# Nanobody mutations against a Corynebacterium N-acetyltransferase

The target was an N-acetyltransferase from Corynebacterium.

Target sequence: MRVVCCFLYKGLRCLSTPPPQTGQKPDTIRRKPMSEQKQNIEITHNEGQKRFVITVDSEAAGFASYVDGTDYRNFNHTVIKPEFRGRGLSSPLIQYALDDARTHGIRVHDSCSAVAHFINKNPEYAELKK

Starting nanobody, numbered sequentially along the chain: EVQLVESGGGQVETGGSLRLSCQASGSVSSIKSMAWFRQRPGKEREFVATIFIGWGILTYGSSVKGRFTISRDNAKSTVYLQMNSLKPEDTAVYYCYATLRGSYSWGQGTQVTVSS

Co-folded model of the target and the binder:
């Protein structure tokens, strides 16, 4: 399987190839049943890259990035990798990021639709908006 | 509205262990997550550990991963922080934090002091 990373910042363009035709089964590499395997989920704040990162078993699964203003954070992108979608991971990621802002007295802008949607569903975070 | 009461803080030698408790009361069925934060002397409050009730997800700060364990007693609406292999840099006031639909709450904090 070929995977091409897309890097949209700093003048790089993404090159990608389509996946093989439908009708081929994905790799069926067996995983242990969920009842026998514990998944380790972490969320960390990378202040240098201005993003909160969620990992599953040490593999990066997604991030929520922001642009700093004087006394606020504008959350402008939220990404969950395709292979990790459908597990509800964006909610704990966004909640962690908003709780970090709250504990540091930082107001937020919600330019990212995922963050805006989260706040709409979780009104306890509405007061953070600037 | 939820009230949070921390207990279990105190003084312990380097390498020792402590177990913190945070008991929630009030609208406890509405709690979505419970967490521990700490504030070390001269530092900002920082994340320690979170338990997300609906997702069953536990998350830890990098400085405590592998040494601290968050757990919950659903029947008692109590969250625990088991702290092992304590270091002097773990000295802090530890705060319990809970989120609910439409509100959030902080505890008053409990002091943990790790002596050399």
């Amino acid at each position: 399987m070929r995977v091409v990373c897309c890097f949209l910042y700093k003048g790089l363009r993404c090159l990608s190839t389509p996946p093989p035709q439908t009708g081929q089964k994905p790799d069926t590499i067996r995983r242990k049943p969920m009842s026998e395997q514990k998944q380790n989920i972490e969320i960390t704040h990378n202040e240098g890259q201005k993003r909160f990162v969620i990992t599953v078993d040490s593999e990066a699964a997604g991030f929520a990035s922001y642009v700093d203003g004087t006394d606020y954070r504008n959350f402008n992108h939220t990404v969950i990798k395709p292979e990790f979608r459908g597990r509800g991971l964006s909610s704990p990621l966004i909640q962690y990021a908003l709780d970090d802002a709250r504990t540091h007295g930082i107001r937020v802008h919600d330019s990212c639709s995922a963050v805006a949607h989260f706040i709409n569903k979780n009104p306890e975070y509405a007061e953070l908006k600037k | 509205e939820v009230q949070l009461v921390e207990s279990g803080g105190g003084q312990v030698e380097t390498g020792g262990s402590l177990r913190l408790s945070c008991q929630a009361s009030g609208s406890v069925s509405s709690i979505k997550s419970m967490a521990w934060f700490r504030q070390r002397p001269g530092k900002e409050r920082e994340f320690v550990a979170t338990i997300f009730i609906g997702w069953g997800i536990l998350t830890y700060g990098s400085s405590v991963k592998g040494r601290f364990t968050i757990s919950r007693d659903n029947a008692k609406s109590t969250v625990y922080l088991q702290m092992n292999s304590l270091k002097p840099e773990d000295t802090a006031v530890y705060y319990c934090y809970a989120t609910l639909r439409g509100s959030y709450s902080w505890g008053q904090g409990t002091q943990v002091t790790v002596s050399s």

All structures and binding effects described here were computed, not measured.

## Step 1: F52W/T99Y

In silico, the F52W/T99Y variant's affinity fell far below that of the starting design, the first template. Binder F52 in CDR2 had rested against target P92 and Q95, while T99 in CDR3 had hydrogen-bonded to that same glutamine. The variant could not be placed reliably. Two enlarged side chains may have crowded one stretch of helix, but neither mutation was tested alone.

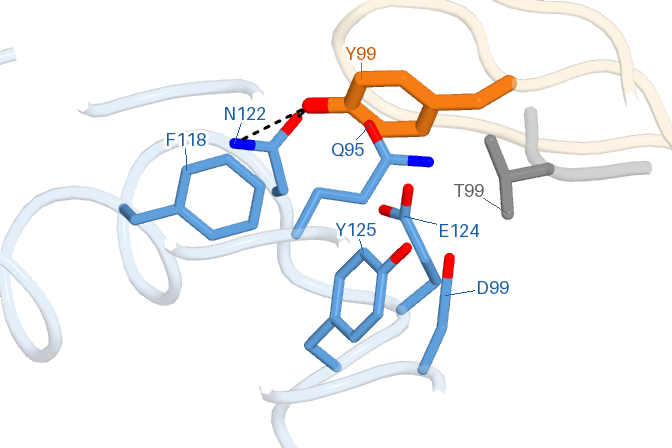
T99Y, with the old side chain in gray, the new one in orange and target residues including Q95, D99 and Y125 in blue. In every panel, a dashed line is a polar contact in that particular model; the text goes by what most predictions agree on, which may be fewer bonds.

## Step 2: Y97F

Y97F was predicted to make the nanobody a much looser binder than the template. Binder Y97 in CDR3 had lain against target D99 and R102 and hydrogen-bonded to both. Phenylalanine kept the ring without its hydroxyl, and no dependable binding geometry emerged, suggesting that those hydrogen bonds were central to the interface.

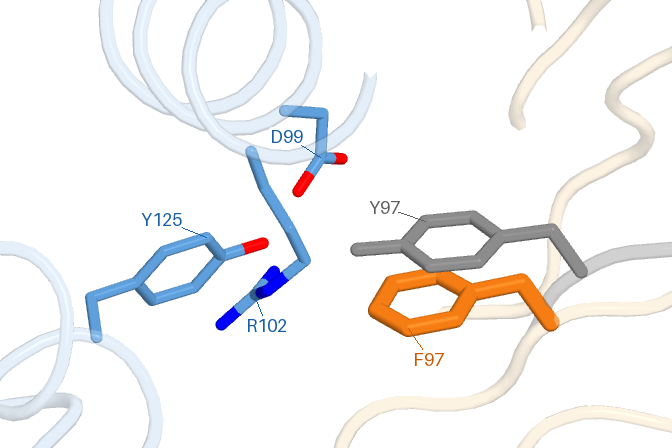
Y97F beside target D99, R102 and Y125.

## Step 3: G102D

With G102D, the nanobody was expected to bind worse than the template. The backbone of G102 in CDR3 had hydrogen-bonded to target E124, whereas aspartate only grazed target P123 and E124. A carboxylate beside a glutamate was probably unfavorable, and the loop may also have needed glycine's flexibility to present its backbone.

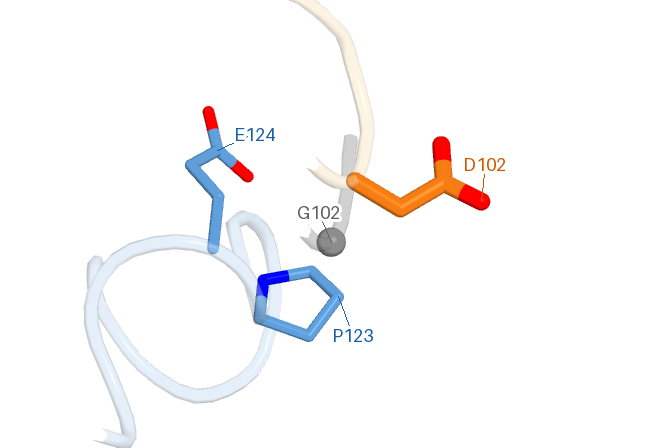
G102D near target P123 and E124.

## Step 4: Y97G

The computed affinity of the Y97G variant dropped sharply relative to the template. Glycine removed both the ring and the hydroxyl that had engaged target D99 and R102, leaving the complex without a trustworthy model. Together with step 2, this pointed to a need for a side chain that could reach and hydrogen-bond to the charged pair.

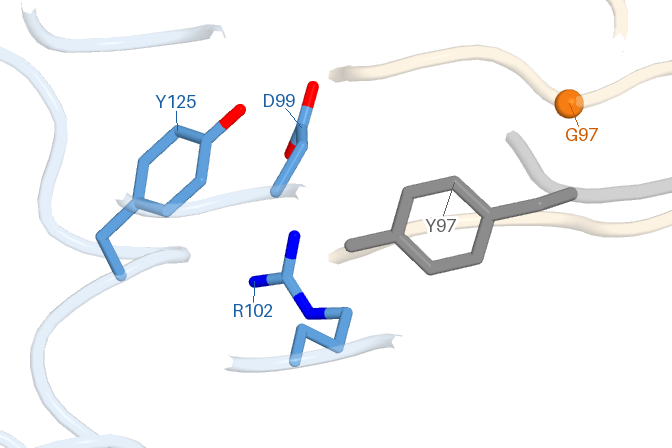
Y97G with target D99, R102 and Y125.

## Step 5: W55T/T99L

W55T/T99L gave a looser predicted binder than the template. Binder W55 in CDR2 had covered target S91 and P92, and binder T99 had hydrogen-bonded to target Q95. Threonine offered less surface than tryptophan, and leucine brought a nonpolar side chain into polar surroundings. The variant's placement was too uncertain to show which change mattered.

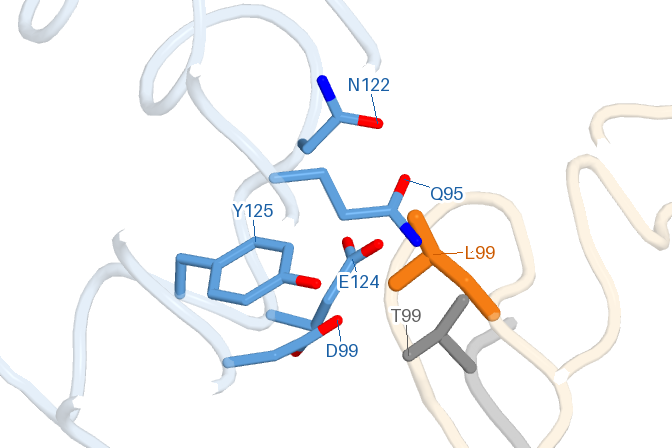
T99L among target Q95, D99, N122, E124 and Y125.

## Step 6: I57F

With I57F, the nanobody was predicted to bind better than the template. In CDR2, I57 had contacted target I41, while phenylalanine also reached M34, G88, L89 and P92. Broader coverage of this largely hydrophobic patch plausibly outweighed the loss of the hydrogen bond between binder T99 and target Q95. The variant became the template.

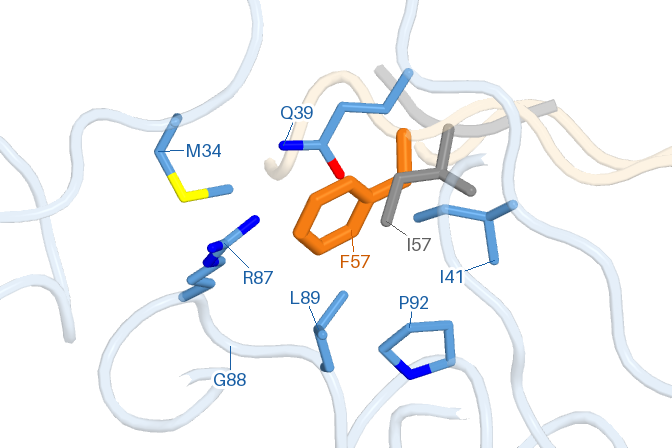
I57F with target M34, I41, G88, L89 and P92.

## Step 7: T99R

In silico, affinity declined steeply when T99R was added to the template. Binder T99 now only brushed target Q95, E124 and Y125. Arginine pressed against these residues, hydrogen-bonded to Q95, N122 and Y125, and formed a salt bridge with E124. These attractive-looking contacts did not explain the decline, although confining a long, charged side chain may have cost more than they returned.

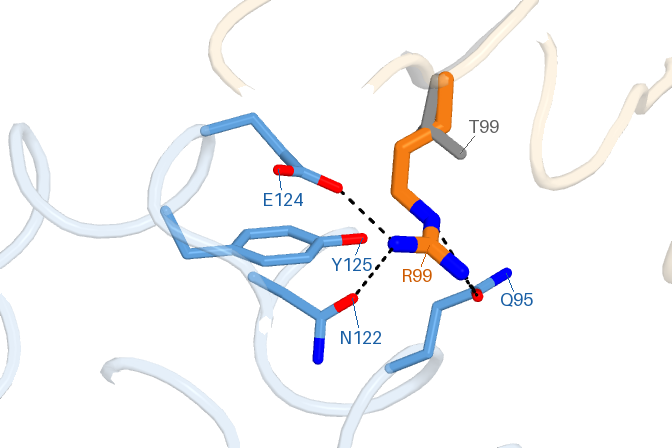
T99R among target Q95, N122, E124 and Y125.

## Step 8: Y104H

Y104H was modelled as making the binder far looser than the template. Binder Y104 in CDR3 had leaned on target R102 and E127 and hydrogen-bonded to E127. The shorter histidine retained only the R102 contact. Losing E127 may have hurt in this setting, despite a new hydrogen bond from binder K32 to the backbone of target K121.

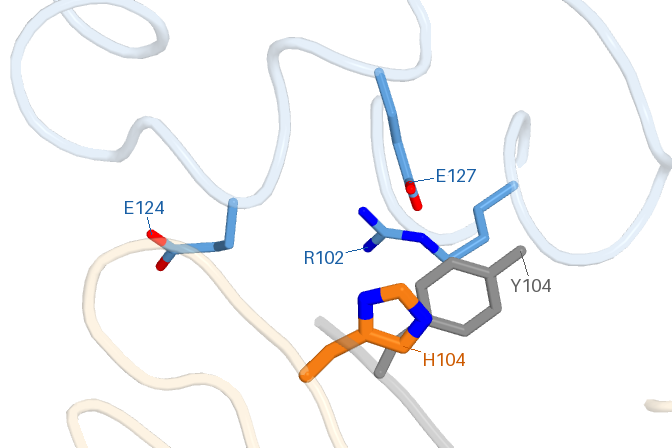
Y104H beside target R102, E124 and E127.

## Step 9: S103G

With S103G, binding was expected to be much worse than the template's. Serine and glycine at this CDR3 position both made only marginal contact with target E124. Elsewhere, binder R101 lost its packing against target P123, while binder W55 gained contact with target P92. The local contacts explained little, though glycine may have made the loop less well ordered.

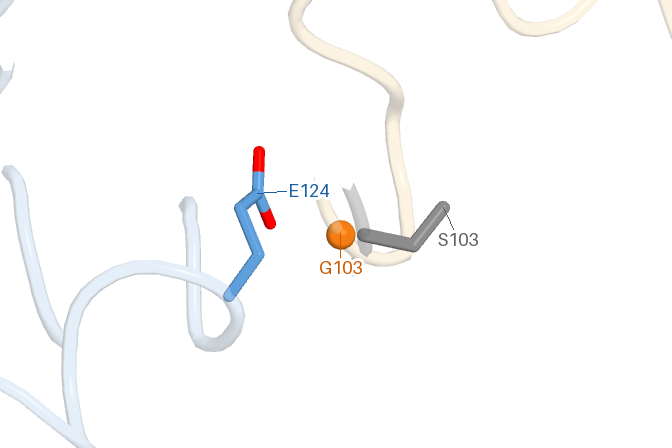
S103G near target E124, with the old binder laid onto the new pose.

## Step 10: F52Y/L100A

The F52Y/L100A variant's computed affinity improved over the template. Binder Y52 sat against target P92 and Q95 as phenylalanine had, and A100 in CDR3 skimmed target E124 as leucine had. The contacts therefore did not account for the gain, and neither mutation could be credited alone. Both joined I57F in the template.

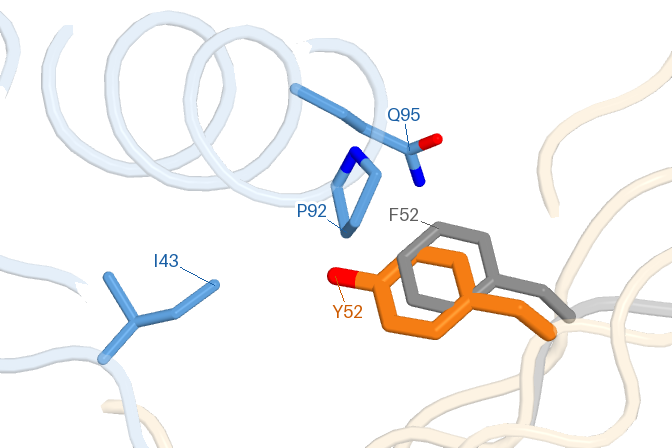
F52Y with target I43, P92 and Q95.

## Step 11: W55T/Y104H

W55T/Y104H was predicted to make the binder tighter than the template. By now, binder W55 had only glancing contact with target M34, Q37 and G88, so little was given up when threonine made no consistent contact. Binder H104 lost tyrosine's interactions with target E127 but stayed against R102 and gained a hydrogen bond to it.

That bond had been absent in step 8, where Y104H alone fared much worse. Histidine's value thus seemed to depend on the surrounding sequence, although its share of the gain could not be separated from that of W55T. Both mutations were carried forward.

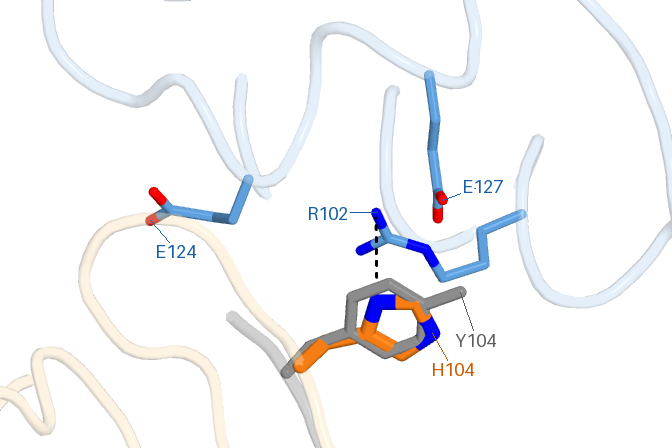
Y104H with target R102, E124 and E127.

## Step 12: Y97K/T99D

With Y97K/T99D, the nanobody was expected to bind far worse than the template. Binder Y97 had still been hydrogen-bonded to target D99 and R102, with T99 lightly touching target Q95, D99, E124 and Y125. No reliable arrangement was found for the variant. Lysine may have been repelled by R102 and aspartate by the nearby acids, though losing the tyrosine could have been enough.

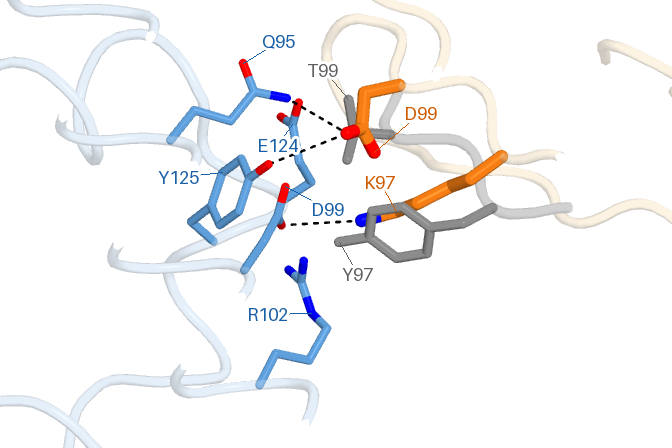
Y97K/T99D among target Q95, D99, R102, E124 and Y125.

## Step 13: Y52G

In silico, the Y52G variant's affinity fell far below the template's. Glycine removed the ring that had rested on target P92 and Q95, and the binder's position became uncertain. Aromatic rings often stack well against proline, so this contact probably helped seat CDR2 on the helix.

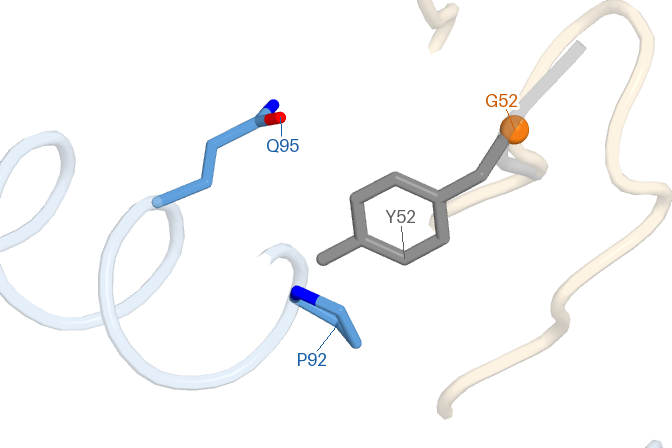
Y52G near target P92 and Q95, with the variant laid onto the earlier design's pose.

## Step 14: Y52F/F57I

Y52F/F57I, which restored two starting residues, gave a tighter predicted binder than the template. Binder F52 kept the contacts with target P92 and Q95, while I57 held on to P92 but gave up I41 and L89.

Nearby, binder T59 settled against target I43, and framework Y60 formed backbone-to-backbone hydrogen bonds with target I41 and I43. This pairing with the target's strand may have outweighed both the smaller hydrophobic contact and a lost salt bridge between binder K65 and target E42. Neither reversal was tested alone, and the pair entered the template.

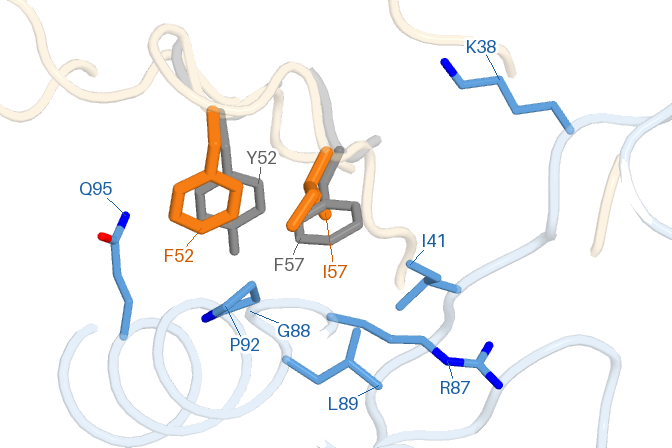
Y52F/F57I with target I41, L89, P92 and Q95.

## Step 15: T99R/S103G

With T99R/S103G, predicted binding was much worse than the template's. Where binder T99 had made only light contact, arginine hydrogen-bonded to target Q95 and N122 and formed a salt bridge with E124. Binder position 103 remained at the fringe of E124.

The nanobody shifted, however, so that its Y97 lost both packing and hydrogen bonding with target D99, and its G102 lost the backbone bond to E124. The new contacts seemed to come at the expense of more valuable ones. Each mutation had also fared badly alone.

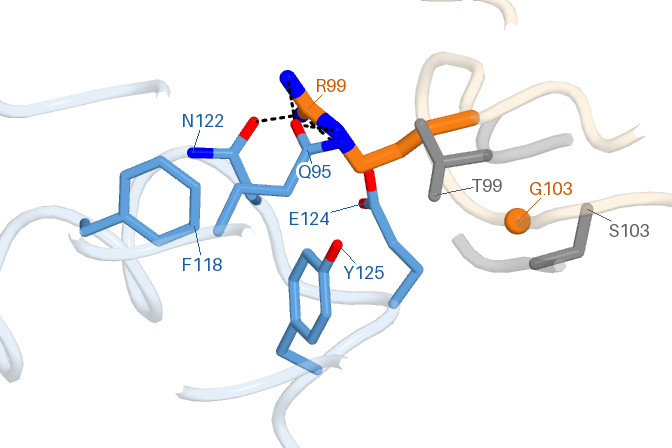
T99R/S103G among target Q95, N122, E124 and Y125.

## Step 16: T99W/R101G

The T99W/R101G variant's modelled affinity declined greatly relative to the template. Binder T99 had just reached target Q95, E124 and Y125, and R101 in CDR3 had grazed E124. The variant yielded no credible complex. Tryptophan may have been too bulky, or glycine may have loosened the loop, and the two effects could not be separated.

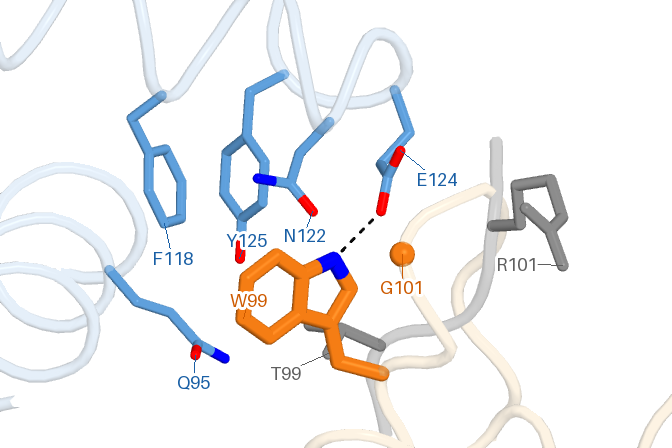
T99W/R101G with target Q95, F118, N122, E124 and Y125.

## The best design and what the target favored

The best design came from step 14. It differed from the start by W55T/L100A/Y104H and was predicted to bind far better, with a confidently modelled interface.

Final sequence: EVQLVESGGGQVETGGSLRLSCQASGSVSSIKSMAWFRQRPGKEREFVATIFIGTGILTYGSSVKGRFTISRDNAKSTVYLQMNSLKPEDTAVYYCYATARGSHSWGQGTQVTVSS

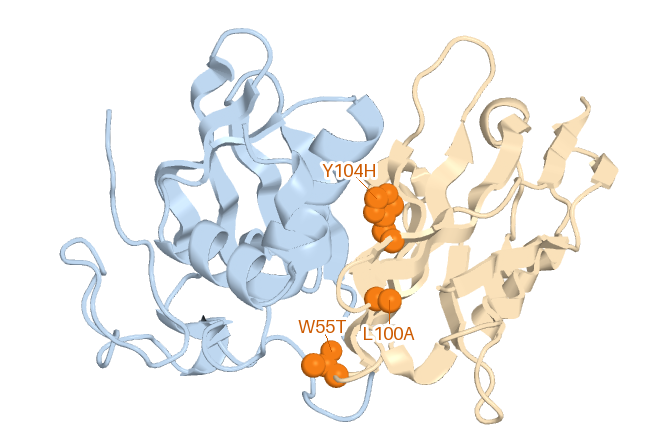
The whole final complex, with the target in pale blue, the binder in pale orange and the side chains that differ from the start as orange spheres.

The predictions favored tyrosine at binder position 97, hydrogen-bonded to target D99 and R102, and phenylalanine or tyrosine at 52, against target P92 and Q95. They also favored glycine at 102 for its backbone bond to target E124. Position 57 suited a hydrophobic residue: phenylalanine helped early, but the best design combined I57 with F52 and backbone pairing between binder Y60 and the target's strand. Histidine at binder position 104 was favored only alongside W55T in a later template, where it hydrogen-bonded to target R102.

Other contacts in the final model were never tested by mutation. In CDR1, K32 engaged target K121, N122 and E124, and S33 hydrogen-bonded to target Q95. From the framework, F37 and W106 lay against target T103, F47 against target Y96, and E44 against target H104.

The predictions argued against replacing binder Y97, removing the ring at 52, or placing aspartate at 102 or glycine at 103. They also favored keeping T99: every variant that changed it fared worse, though only arginine was tried alone. Large side chains appeared dispensable at 55 and 100, and adding contacts did not by itself improve predicted binding.